Side-chain choices in a minibinder against a DUF3795 domain-containing protein

The binder covers a surface of helices and loops on a DUF3795 domain-containing protein from Methanomicrobiales, where hydrophobic side chains and glycines lie beside polar and charged groups. Everything said here about structure and binding comes from computed predictions, not from measurements.

Target: MCMEEQMYDDNKVTRSEDIRACCGFHCSQCPAYIGNIKSEEDRNRVSETWHKIYGLEIPAEAIRCDGCLKPDSENPFRIGGDCGMRNCVQDRKIAHCGECNEFPCDRIEQHMASVESVAPGCRDTLTPDEFKDFIEPYLCREFMKMT

Starting binder: NPSKEFIFLLFENFLKNLSKLLETKDEKEKKRLIASMNFLFNFLVSFGTEESEKVAIEMIELLRENGLEELAEKFDDKRVRVFERLKKKKKKKQ

Predicted starting complex, target first:
Amino acid sequence: MCMEEQMYDDNKVTRSEDIRACCGFHCSQCPAYIGNIKSEEDRNRVSETWHKIYGLEIPAEAIRCDGCLKPDSENPFRIGGDCGMRNCVQDRKIAHCGECNEFPCDRIEQHMASVESVAPGCRDTLTPDEFKDFIEPYLCREFMKMT
Amino acid sequence: NPSKEFIFLLFENFLKNLSKLLETKDEKEKKRLIASMNFLFNFLVSFGTEESEKVAIEMIELLRENGLEELAEKFDDKRVRVFERLKKKKKKKQ
Repeated sequence: MCMEEQMYDDNKVTRSEDIRACCGFHCSQCPAYIGNIKSEEDRNRVSETWHKIYGLEIPAEAIRCDGCLKPDSENPFRIGGDCGMRNCVQDRKIAHCGECNEFPCDRIEQHMASVESVAPGCRDTLTPDEFKDFIEPYLCREFMKMT
Repeated sequence: NPSKEFIFLLFENFLKNLSKLLETKDEKEKKRLIASMNFLFNFLVSFGTEESEKVAIEMIELLRENGLEELAEKFDDKRVRVFERLKKKKKKKQ
């Protein structure tokens, strides 16, 4: 029986939920998460800033992510599509990699290292808001260690 | 929507960064480009799929072909750690 109020209220997804991806990324704080996209200007900002920080060239119209927690039966959009970490987390029946006895395995280590490789240079070149929006959501090692 | 398309996009971005790395004389730009290439490679490898390994191997070959042997060795070590474990796991289930 579903009695859910907050979880099933579309108008409150970005405000009331703390959403963590299977890989530890902070989806509710990610500017590409669909709950955080209110306009084409939001998409432009993500496209341009991901290019500046990470060297990615993803056009603004392709900036959309439903998160990895939305069931496949709802046909969600996910940047990158199929993800081995999501499959592994689901196979093990855990919420994210931080709950795994093998944490940090080689795969999740490379994942965490990807953002960690660019973050030091960004403290001097990004505004505080850019760092909060485009670096901090993907720095997930400490979150997952505390699980 | 398809993961193949995103994997190819990571590869294309890696190529653009590599091309700039080979042309630049600015040491700060070199460090930034290497950091971006590390991001692209590490992110790709983290997917752990057969397609992602094929592209990672292509990236490593391009580094070797352009004389970046030390970087190629670091990237290849990361690839082996992730994908050889996955291959051993797959063989045990057969």

The binder's helix 1 lies along the target's loops at G55 to I58 and I79 to G81. Helix 2 crosses target Y54, Q110, H111 and S114, and helix 4 meets target R92, D106 and R107. Each design alters the template, meaning the best binder so far, and is compared with it. Substitutions are always in the binder.

With R81F in helix 4, predicted affinity decreases. The arginine rests against target D106, while the variant cannot be placed reliably on the target. A positive side chain may suit that acidic neighbor better than a ring.

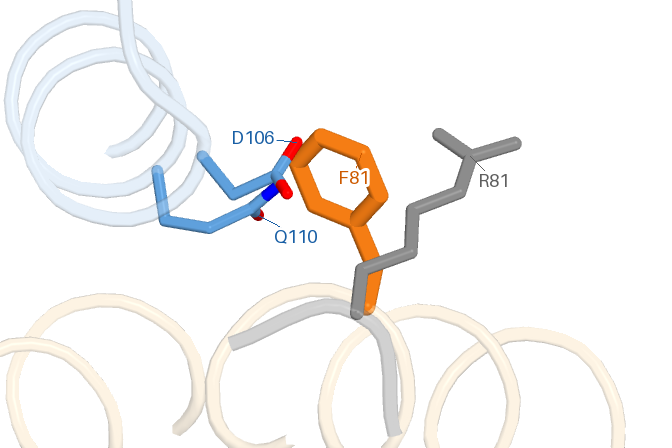
R81F overlaid on the earlier pose near target D106 and Q110, with the old side chain gray, the new one orange and target residues blue. The close-ups each come from a single predicted structure, whose polar contacts are dashed; some don't hold up in repeat predictions, and the text doesn't count them.

S36E, in helix 2, is predicted to be strongly deleterious. The serine only grazes target I53, Y54, G55 and V118, and with glutamate no dependable pose emerges. A longer, charged side chain probably fits poorly in this largely nonpolar spot.

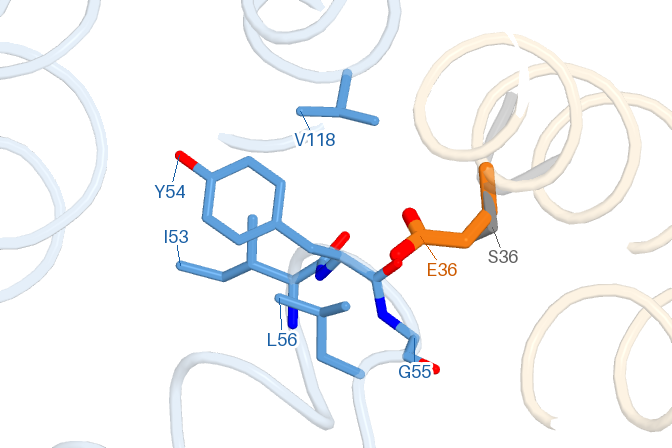
S36E overlaid on the earlier pose beside target I53, Y54, G55, L56 and V118.

Predicted affinity rises with R85F in helix 4. The arginine's salt bridge to target D106 gives way to a ring lying against C105 and D106. Binder V82 also reaches target Q110, and binder K93 pairs with target D91. Packing seems to be worth more here than an exposed ion pair. This becomes the template.

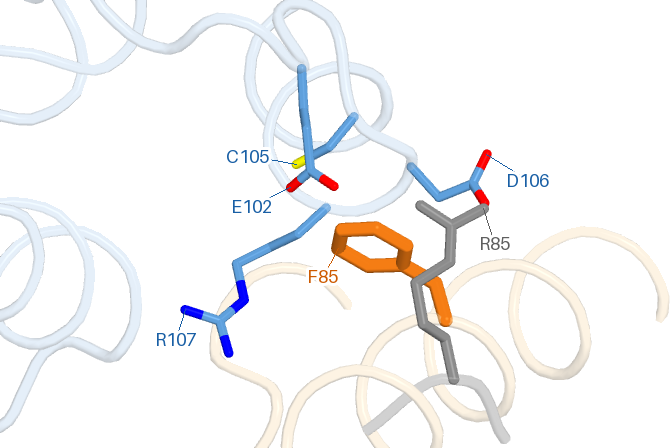
R85F with target E102, C105, D106 and R107.

Together, L40Q and F47H in helix 2 bring a large increase in predicted affinity. The leucine merely brushes target Y54 to L56, whereas glutamine hydrogen-bonds to the Y54 backbone. Position 47 makes only light contact either way, with target G84 before and also G80, D82 and R107 after. Binder S46 gains a backbone hydrogen bond to target R107. Satisfying an exposed backbone group is an appealing explanation, but neither substitution is tested alone. Both are carried forward.

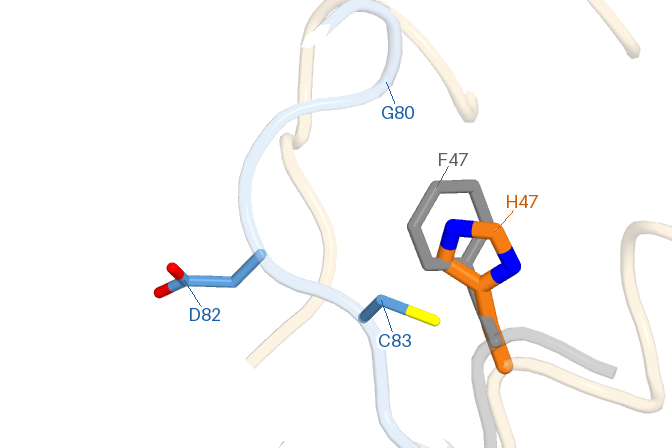
F47H beside target G80, D82 and C83.

K93A, near the binder's C-terminus, is predicted to be neutral. The salt bridge to target D91 disappears and alanine makes no lasting contact, suggesting that this peripheral pair contributes little. The template keeps K93.

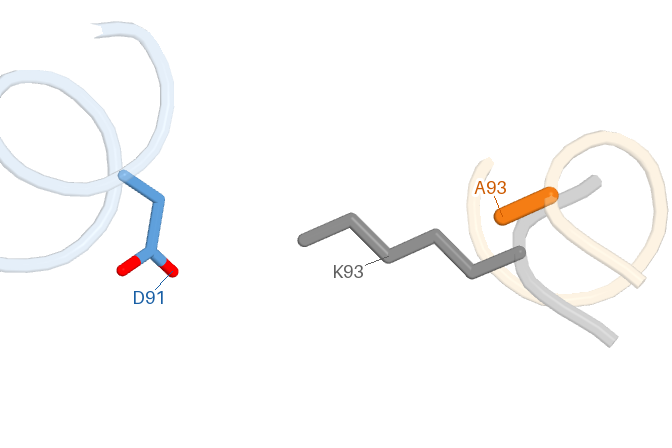
K93A with target D91.

For L10W in helix 1, predicted affinity falls sharply. Tryptophan presses against target L56, which leucine hardly reaches. Although some contacts appear elsewhere, binder L9 loses target E57, N13 loses G55, and A35 loses its backbone hydrogen bond to S117. The bulky ring may shift the binder out of its seat.

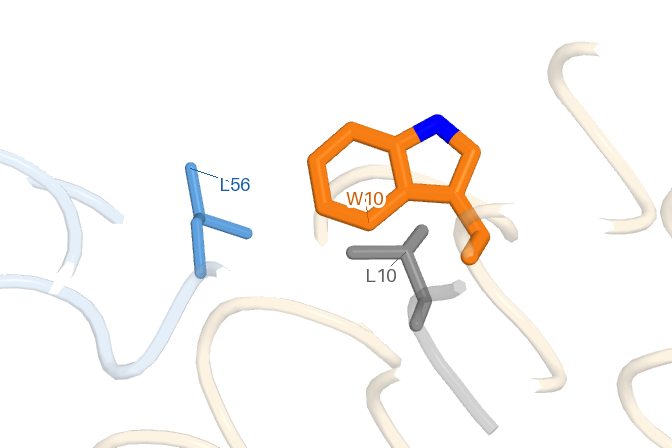
L10W with target L56.

L9W, one position earlier, also lowers predicted affinity greatly. Leucine lies against target E57 and I58, and the tryptophan variant has no convincing placement. The loop may leave room only for a medium-sized side chain.

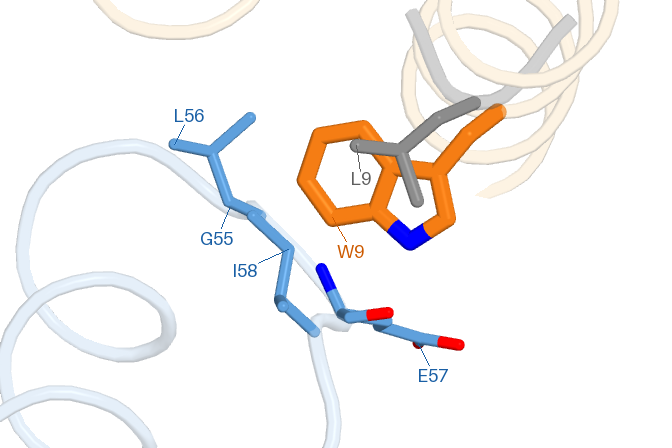
L9W overlaid on the earlier pose along target G55, L56, E57 and I58.

The helix 4 pair R81V and L86I is predicted to be highly deleterious. Valine packs against target D106, which the arginine only skims in this template, and isoleucine keeps leucine's contact with target R107. The contacts do not explain the loss, though both new residues are beta-branched and generally less suited to helices.

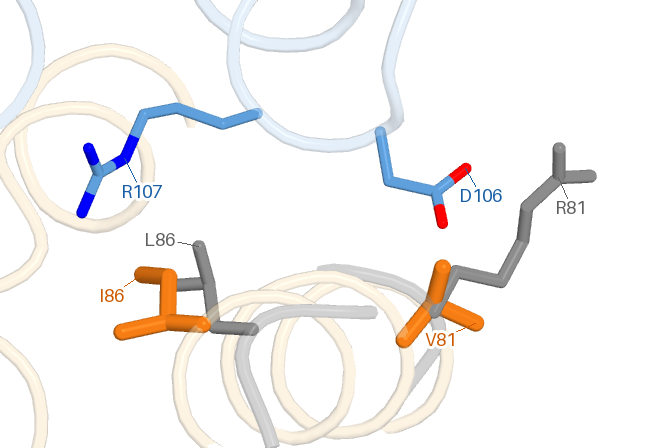
R81V and L86I with target D106 and R107.

Combining N42I and S46N in helix 2 decreases predicted affinity. Position 42 still touches target Q110 and S114. Asparagine at 46 makes further contacts with target R107 but gives up serine's packing on M85, Q110 and H111. Binder A35 also loses its bond to target S117. Serine may simply fit better, but the two effects cannot be separated.

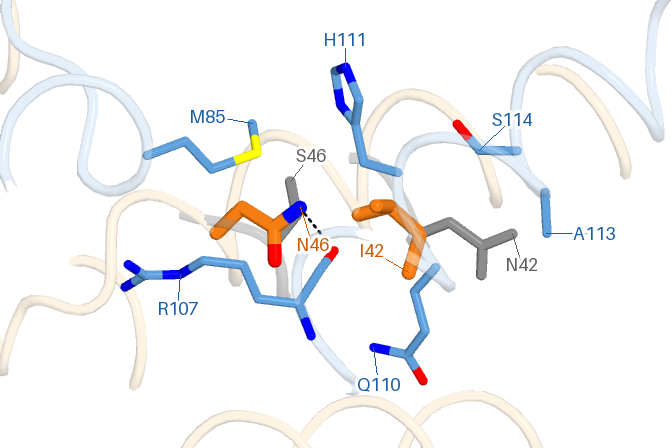
N42I and S46N among target M85, R107, Q110, H111, A113 and S114.

Predicted affinity falls with A35L and S36V. Alanine packs against target V118 and makes a backbone hydrogen bond to S117, while leucine only brushes them. Valine at 36 stays in light contact around target I53, and binder S46 loses its bond to target R107. The added bulk may hold helix 2 away from the surface.

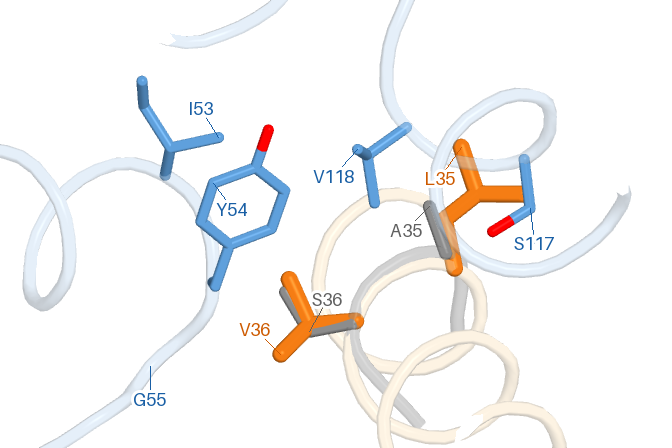
A35L and S36V with target I53, Y54, G55, S117 and V118.

A35V with F39H produces a steep drop in predicted affinity. In the template, binder A35 sits against target V118, F39 packs against Y54, S114 and V115, and both make backbone hydrogen bonds to S117. The variant yields no trustworthy pose. Crowding at 35 or a more polar ring at 39 could be responsible.

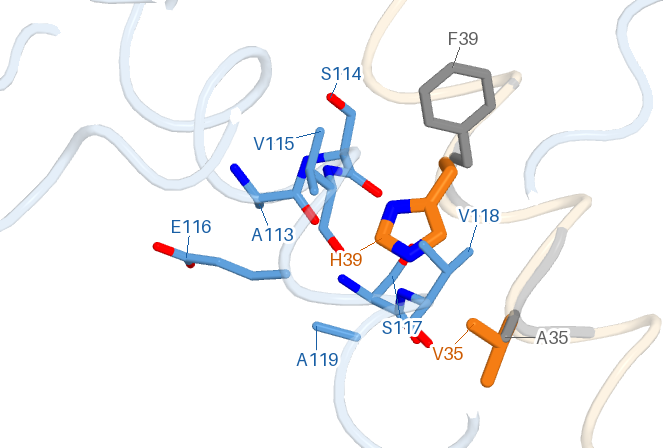
A35V and F39H overlaid on the earlier pose along target A113 to A119.

K89E and K92R, late in helix 4, are predicted to be beneficial. Binder K89 pairs with target E102 but sits close to the like charge of target R92. Glutamate reverses this, forming a salt bridge with target R92 while lying near E102. At binder position 92, lysine has no stable contact, and the new arginine approaches the target's own R92. Pairing with the target arginine may outweigh these repulsions, though neither substitution is isolated. Both enter the template.

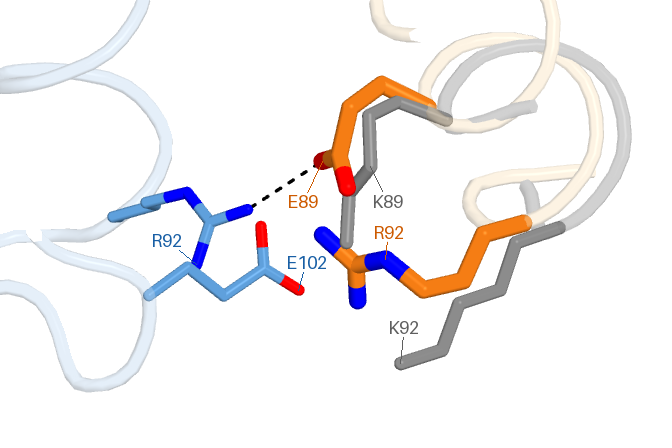
Binder K89E and K92R with target R92 and E102.

When L10W is combined with N42Y, predicted affinity decreases markedly. The light touch of binder L10 on target L56 and the packing of N42 on Q110 and S114 give way to an uncertain pose. L10W already fares badly alone, so this says little about the tyrosine.

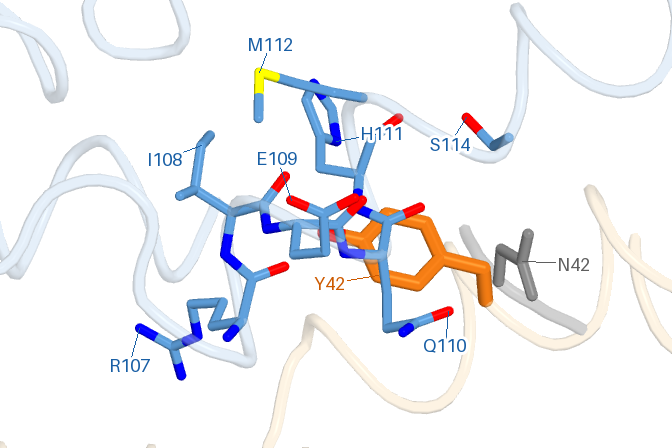
N42Y overlaid on the earlier pose near target R107, Q110, H111 and S114.

F39A plus Q40W is predicted to be deleterious. Alanine retains only target S114, losing phenylalanine's packing on Y54 and V115 and the backbone bond to S117. Tryptophan still hydrogen-bonds to the target Y54 backbone and adds packing on Y54 and L56. The new ring may fail to make up for the one removed next door.

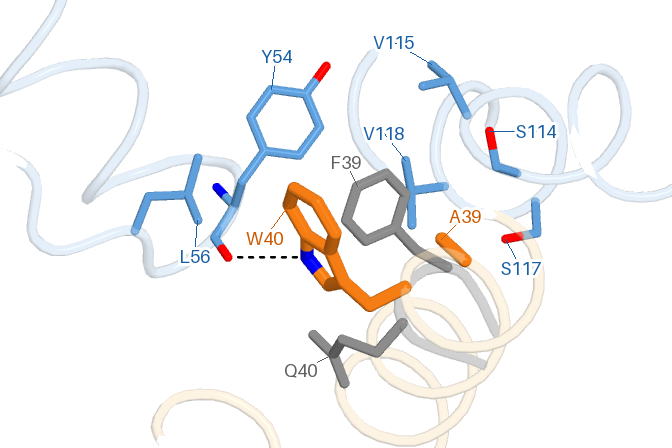
F39A and Q40W with target Y54, L56, S114, V115, S117 and V118.

With N13A in helix 1, predicted affinity increases. Alanine gives up asparagine's hydrogen bond to the target G55 backbone but stays packed against G55. Binder F6 gains target I79 and S46 hydrogen-bonds to H111, while F39 loses its bond to S117. A small, helix-favoring residue may let the binder settle more comfortably. The template takes on N13A.

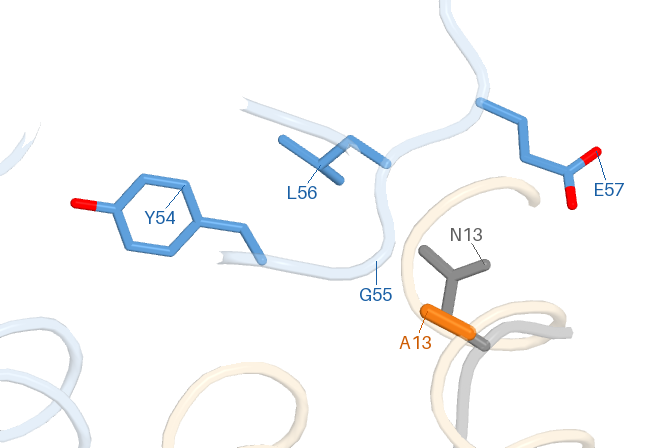
N13A beside target Y54, G55, L56 and E57.

S36E paired with N38Y makes predicted affinity fall a long way. Binder S36 lightly touches target I53, Y54 and V118, and N38 grazes S117, but the variant has no reliable pose. S36E alone behaves the same way in the starting binder, so the role of N38Y is unknown.

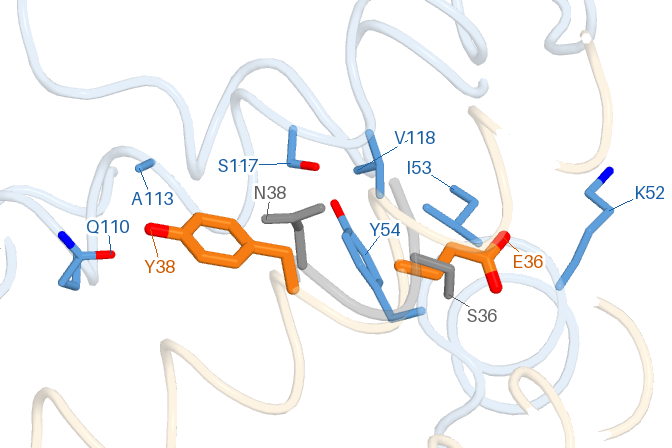
S36E and N38Y overlaid on the earlier pose near target I53, Y54, A113, S117 and V118.

S3D and L9G, both in helix 1, reduce predicted affinity. Serine hydrogen-bonds to the backbone of target G80 and D82, while aspartate only skims that loop. Glycine loses leucine's packing on target E57 and I58, and binder F6 loses L56. Lost contacts, a negative charge near target D82 and a more flexible helix could all contribute.

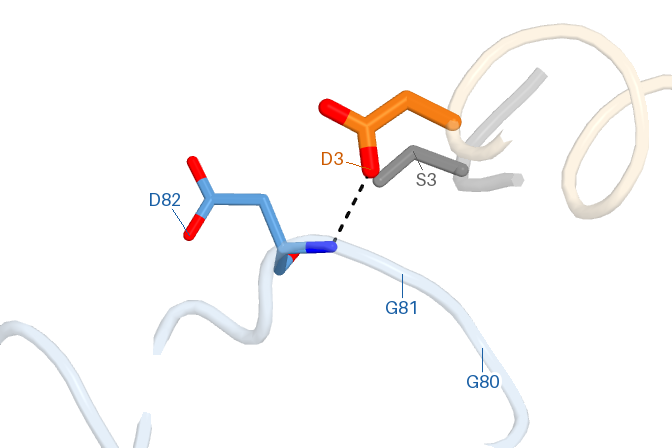
S3D with target G80, G81 and D82.

The best design overall carries N13A, L40Q, F47H, R85F, K89E and K92R. Its predicted affinity is far above that of the starting binder, and its interface is modelled with confidence.

Final binder: NPSKEFIFLLFEAFLKNLSKLLETKDEKEKKRLIASMNFQFNFLVSHGTEESEKVAIEMIELLRENGLEELAEKFDDKRVRVFEFLKKEKKRKQ

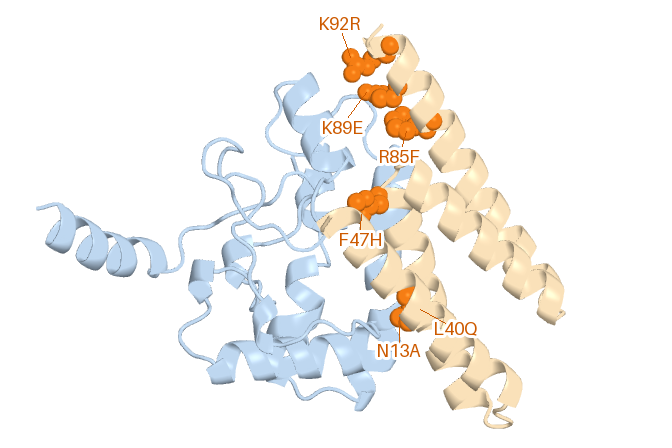
The final complex, with the target pale blue, the binder pale orange and side chains that differ from the start as orange spheres.

Along the target's loops, the predictions favor a small hydrogen-bonding residue at binder position 3, leucines at 9 and 10, and alanine at 13 against target G55. Binder F6 adds packing there, and K16 pairs with target E57, though neither is varied.

In helix 2, they favor small residues at 35, 36 and 46 and phenylalanine at 39 against target Y54 and V115. Glutamine at 40, bonded to the target Y54 backbone, is favored together with histidine at 47. Binder N42 and F43 cover target F25, Q110, H111 and S114. Much of this evidence comes from paired substitutions, so individual preferences are tentative.

In helix 4, the predictions favor phenylalanine at 85 over target C105 and D106, keeping R81 and L86, and glutamate at 89 facing target R92, with arginine at binder position 92. The salt bridge from binder K93 appears dispensable. The clearest things to avoid are tryptophan at 9 or 10, glutamate at 36 and phenylalanine at 81.